# Substitutions in a minibinder against a bdelloid ubiquitin-like domain-containing protein

The target was a ubiquitin-like domain-containing protein from Bdelloidea.

Target sequence: MSTSYPNNTQATVVYVSYEGCCYEVRIRSDSDARILDILYGLQRALCIPQYEMMLCYAQQRIDCHQFCTLRSLGIPEGSTLHLYRCL

Starting binder sequence: HENEHNVEKEITVIPPLYIRPAAVLAGRSPDAGRGRARPVSLTVTARFRKSGEIVYRVSARSGGHHVEMPPTTSEVELRRRQRAALERIAALLQ

Predicted starting complex, target first:
């Protein structure tokens, strides 16, 4: 990837609150960002398997919608999601 | 069959980290009364190639210094690289 300019039109940013810490998640893709992309990134950064994750937005669990886009779920860019670890 | 183009997607996660010269801290506040701590931008990136291969990169920035670790396809090595990048940036801040 060249550093000549940033490509804002394909970069999606959300924040994830987990154990009192705020993690920034950036997704650069030709397509809209999906919940799965967020779960995948969190798995690699936190070393938590996806099946132990519960991801919520506005008090609703969204990890079960892993193939849905943030747009399709009405989650604006820059939103804060909440991650909890469970079995 | 994997020779047409190589990157489909890139996912980057930036944990909230702070460093003191002798220690690496994670969390909310660096001011637990133990001297000054410096913010660190630790970047953990996964690049999805259209071949199905996923390549991980780790870098750290703080205090005008930048450390970039070699790429890896191993999740075990990714974890080691995260720690190593933080240790190297902490040494440079000395």
């Amino acid at each position: 990837m060249s550093t000549s300019y940033p490509n804002n039109t394909q970069a999606t940013v959300v924040y994830v609150s987990y154990e009192g810490c705020c993690y920034e998640v950036r997704i650069r893709s030709d397509s809209d960002a999906r919940i799965l992309d967020i779960l995948y990134g969190l798995q690699r950064a936190l070393c938590i398997p996806q099946y132990e994750m519960m991801l919520c937005y506005a008090q609703q669990r969204i990890d079960c919608h892993q193939f849905c886009t943030l747009r399709s779920l009405g989650i604006p860019e820059g939103s804060t999601l909440h991650l909890y670890r469970c079995l | 069959h994997e020779n047409e183009h190589n990157v489909e997607k890139e996912i980057t996660v930036i944990p909230p980290l702070y460093i003191r010269p002798a220690a690496v801290l994670a969390g909310r506040s660096p001011d637990a009364g133990r001297g000054r701590a410096r913010p660190v931008s630790l970047t953990v990136t996964a690049r999805f190639r259209k071949s199905g291969e996923i390549v991980y990169r780790v870098s750290a920035r703080s205090g005008g210094h930048h450390v970039e670790m070699p790429p890896t396809t191993s999740e075990v090595e990714l974890r080691r690289r995260q720690r190593a990048a933080l240790e190297r940036i902490a040494a440079l801040l000395q």

All structures and binding outcomes described here were predicted by computation, and none was measured in an assay.

## 1. Ile14Lys

Ile14Lys in the binder's first strand was predicted to be a large improvement on the starting design. Both residues lay against target Glu24 and shared backbone hydrogen bonding with it, but lysine added a salt bridge, suggesting that it suited this acidic neighbour better than a hydrocarbon did. Elsewhere, binder Val44 gained contact with target Ala45, and binder Ile54 left target Tyr40. The substitution was carried forward.

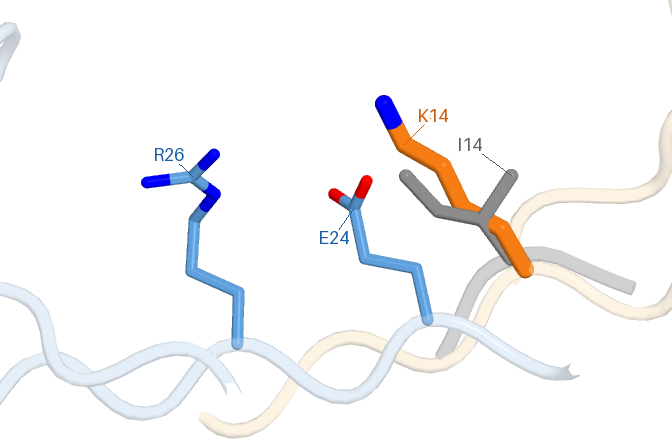
Ile14Lys beside target Glu24 and Arg26, with the old side chain in gray, the new one in orange and target residues in blue. In every panel, a dashed line is a polar contact in that particular model; a bond that most other predictions lack is treated as absent in the text.

## 2. Lys9Arg

Relative to the best design so far, Lys9Arg made the predicted interaction much weaker. In the first strand, arginine kept the salt bridge to target Asp37 and the contact with target Ser29, but no longer rested on target Ile27. Both side chains lay near the like charge of target Arg34, so the difference may have come from a poorer fit of the broad guanidinium group.

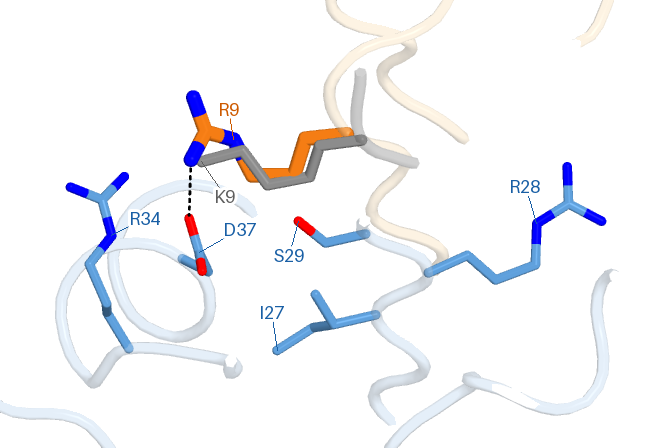
Lys9Arg with target Ile27, Ser29, Arg34 and Asp37.

## 3. Lys50His

Lys50His, in a binder loop, brought a large loss in predicted complex formation. Either residue only grazed target Asp30, although the mutant also lacked the salt bridge from binder Lys14 to target Glu24. The local contacts did not explain so large an effect.

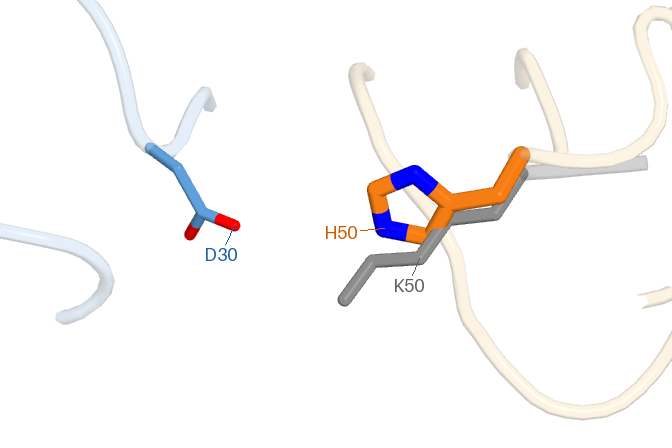
Lys50His near target Asp30.

## 4. Phe48Gln

Phe48Gln in the second strand was a large predicted regression from the best design so far. The phenyl ring had rested against target Tyr40, whereas glutamine made no lasting contact with the target. Loss of this aromatic packing was the likely cause.

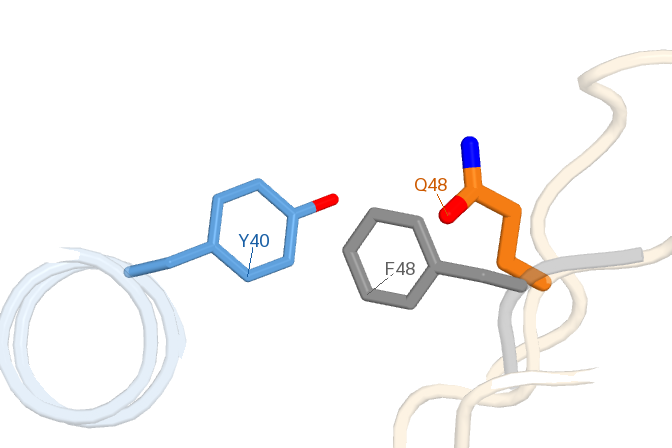
Phe48Gln beside target Tyr40.

## 5. Glu10Tyr

Glu10Tyr made the computed interaction far weaker. Binder Glu10, in the first strand, had paired through its backbone with target Arg28, but the mutant could not be placed reliably on the target. An acidic side chain may have suited that arginine better than a bulky ring, as the salt bridge between them in the starting design suggested.

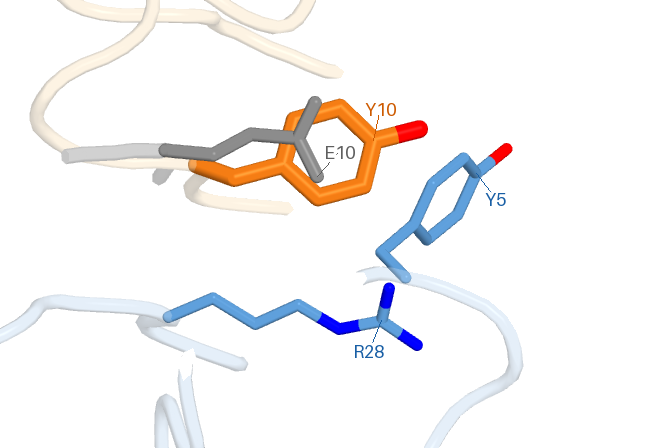
Glu10Tyr with target Tyr5 and Arg28.

## 6. Phe48Gly

Phe48Gly caused a large loss in modelled binding. Removing the side chain ended the packing against target Tyr40, the binder shifted, and its Val44 parted from target Ala45. Together with the glutamine mutant, this pointed to a need for the ring, although glycine may also have loosened the strand.

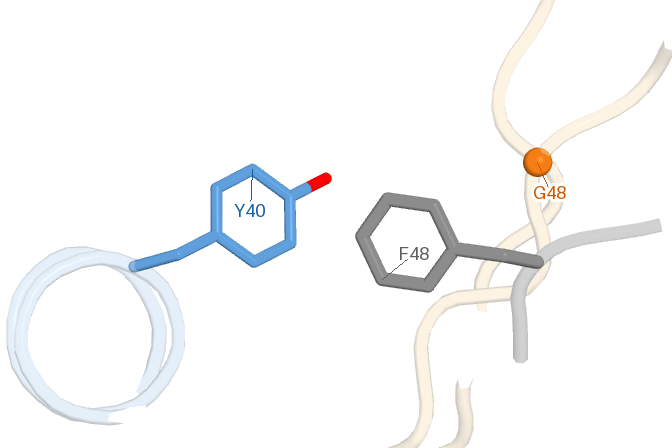
Phe48Gly beside target Tyr40.

## 7. Val13Ser

The Val13Ser mutant was predicted to fall far below the best design so far. From the first strand, valine had nestled among target Tyr23, Val25, Gly41 and Ala45, where a strand meets a helix. With serine, no dependable binding arrangement emerged. Its small polar side chain was probably unable to fill this hydrophobic site.

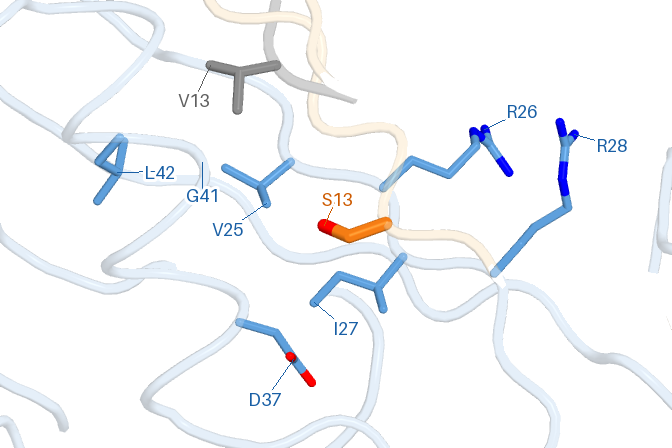
Val13Ser, laid onto the earlier design's pose, with target Val25, Ile27, Gly41 and Leu42.

## 8. Lys14Thr

Compared with the best design so far, Lys14Thr weakened the predicted interaction. Threonine preserved backbone hydrogen bonding to target Glu24 but lost both the side-chain packing and the salt bridge, presumably because it is short and uncharged.

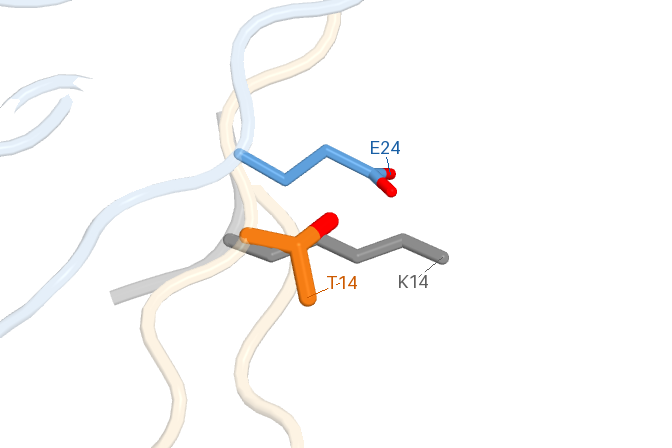
Lys14Thr beside target Glu24.

## 9. Pro16Trp

Pro16Trp in the first strand led to a loss in predicted complex formation. Proline had lain against target Cys21, Cys22 and Tyr23. Tryptophan gained backbone hydrogen bonding to target Cys22 but packed against that residue alone, and binder Lys14 lost its packing and salt bridge with target Glu24. The new bonding apparently did not offset these losses.

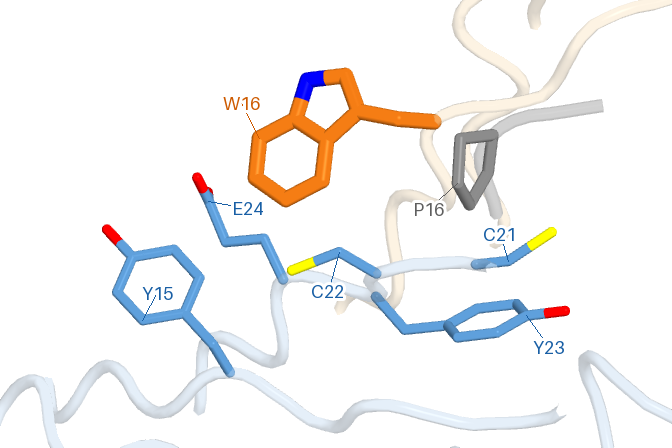
Pro16Trp with target Cys21, Cys22, Tyr23 and Glu24.

## 10. Glu75Gln

Glu75Gln in the second helix was a predicted step back from the best design so far. Glutamine still lay against target Arg44, but a hydrogen bond replaced the salt bridge. Because the two side chains are nearly the same shape, the negative charge was probably what mattered.

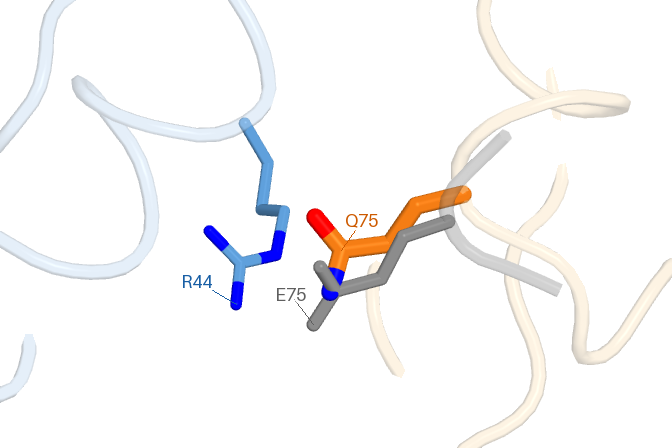
Glu75Gln beside target Arg44.

## 11. Gln82Lys

Gln82Lys, also in the second helix, made the modelled interaction much weaker. Glutamine had hydrogen-bonded to the backbone of target Arg44, and lysine reached that of target Ala45 as well. However, binder Leu78 lost its contact with target Arg44. That loss, or a positive charge placed near the arginine, may have outweighed the added bonding.

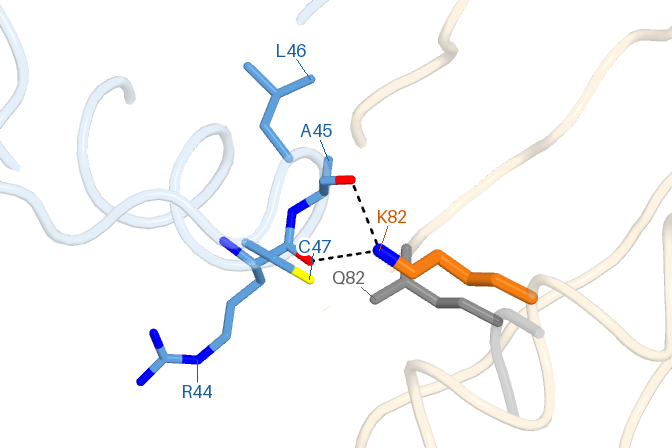
Gln82Lys with target Arg44, Ala45, Leu46 and Cys47.

## 12. His5Glu

His5Glu made no appreciable difference to predicted binding and was not retained. Histidine, in the binder's N-terminal loop, had only brushed target Pro6 and Asn7, and glutamate found no steady partner. The position appeared to be peripheral.

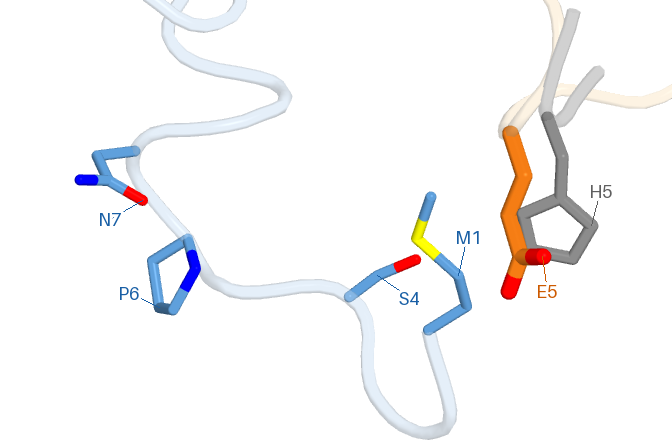
His5Glu near target Met1, Ser4, Pro6 and Asn7.

## 13. Val44Ile

Val44Ile in the second strand was predicted to be about level with the best design so far, and valine was kept. Both side chains touched target Ala45, while binder Tyr56 no longer lay against target Arg44 in the mutant. The site seemed to tolerate the extra carbon without benefiting from it.

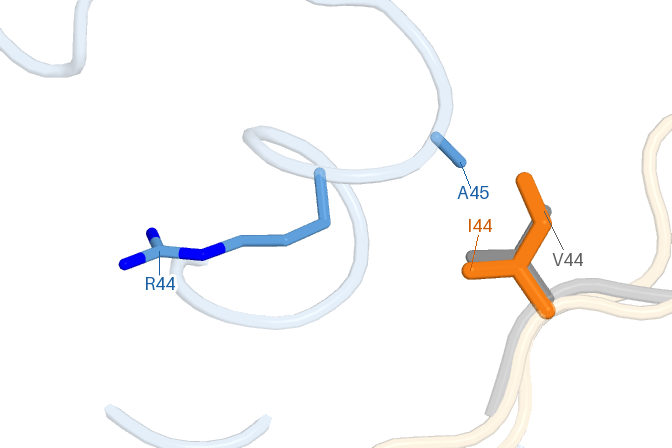
Binder Val44Ile with target Arg44 and Ala45.

## 14. Pro16Val

Relative to the best design so far, Pro16Val weakened the computed interaction. Valine only skimmed target Cys21 and Cys22 and lost the contact with target Tyr23. As with tryptophan, the salt bridge from binder Lys14 to target Glu24 disappeared. The rigid proline ring may have fitted this spot better than either replacement.

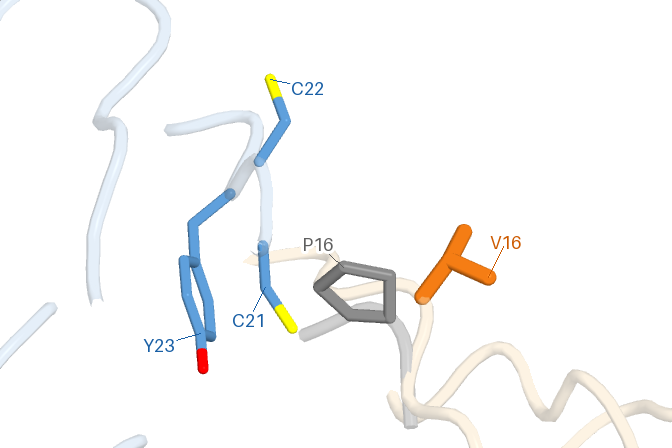
Pro16Val with target Cys21, Cys22 and Tyr23.

## 15. Pro15Ser

Pro15Ser in the first strand brought a gain in predicted complex formation and was carried forward. Serine lay against target Tyr23, as proline had, while binder Val13 lost contact with that tyrosine and binder Pro16 with target Cys21. The contacts therefore did not explain the gain, though removing a proline may have relaxed the strand.

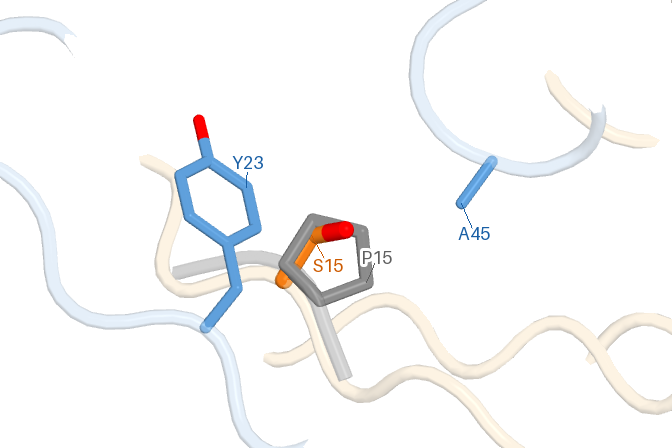
Pro15Ser with target Tyr23 and Ala45.

## 16. Lys14Thr in the Ser15 background

With Ser15 present, Lys14Thr gave essentially no predicted change from the best design so far, and lysine was kept. Threonine again preserved backbone bonding to target Glu24 and lost the packing. Here, however, lysine had no salt bridge to give up, which may explain why the same substitution had cost more earlier.

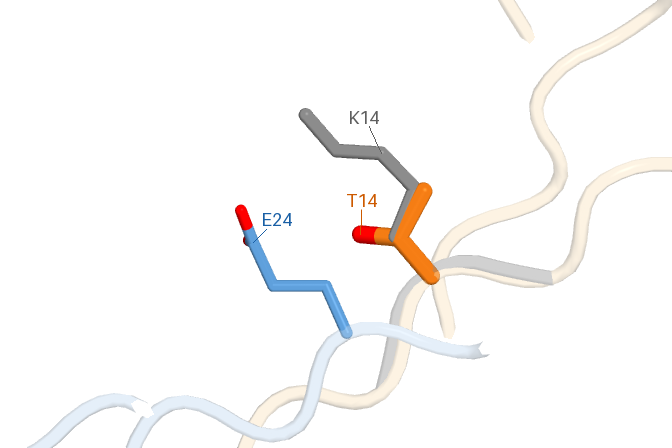
Lys14Thr beside target Glu24.

## Final design and interface preferences

The best design overall combined Ile14Lys and Pro15Ser. It was predicted to bind far better than the starting design, and its interface was modelled with confidence.

Final binder sequence: HENEHNVEKEITVKSPLYIRPAAVLAGRSPDAGRGRARPVSLTVTARFRKSGEIVYRVSARSGGHHVEMPPTTSEVELRRRQRAALERIAALLQ

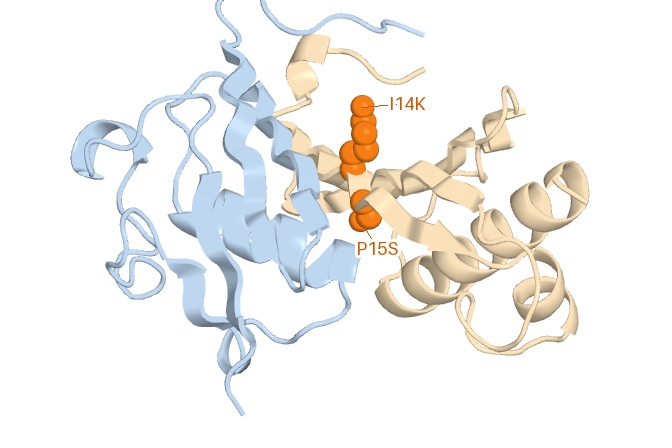
The whole final complex, with the target in pale blue, the binder in pale orange and the side chains from Ile14Lys and Pro15Ser as orange spheres.

The predictions favored a binder strand whose residues 10, 12 and 14 paired with the backbone of target Arg28, Arg26 and Glu24. Along that strand they preferred lysine at 9 beside target Asp37, glutamate at 10, hydrophobic valine at 13, serine at 15 and proline at 16. Lysine suited position 14 far better than isoleucine, although threonine matched it once Ser15 was present. Against the target helix, they favored an aromatic ring at binder position 48 for target Tyr40, with an acid at binder position 75 and a neutral amide at 82 near target Arg44. Binder Ile11 and Tyr56 also contacted this helix but were not varied.

The predictions argued against removing the hydrophobic side chains at binder positions 13 and 48, neutralizing Glu75, adding positive charge at 82, or placing large aromatics at 10 or 16. They also disfavored Lys9Arg and Lys50His, so neither a conserved charge nor sparse contact with the target made a substitution safe.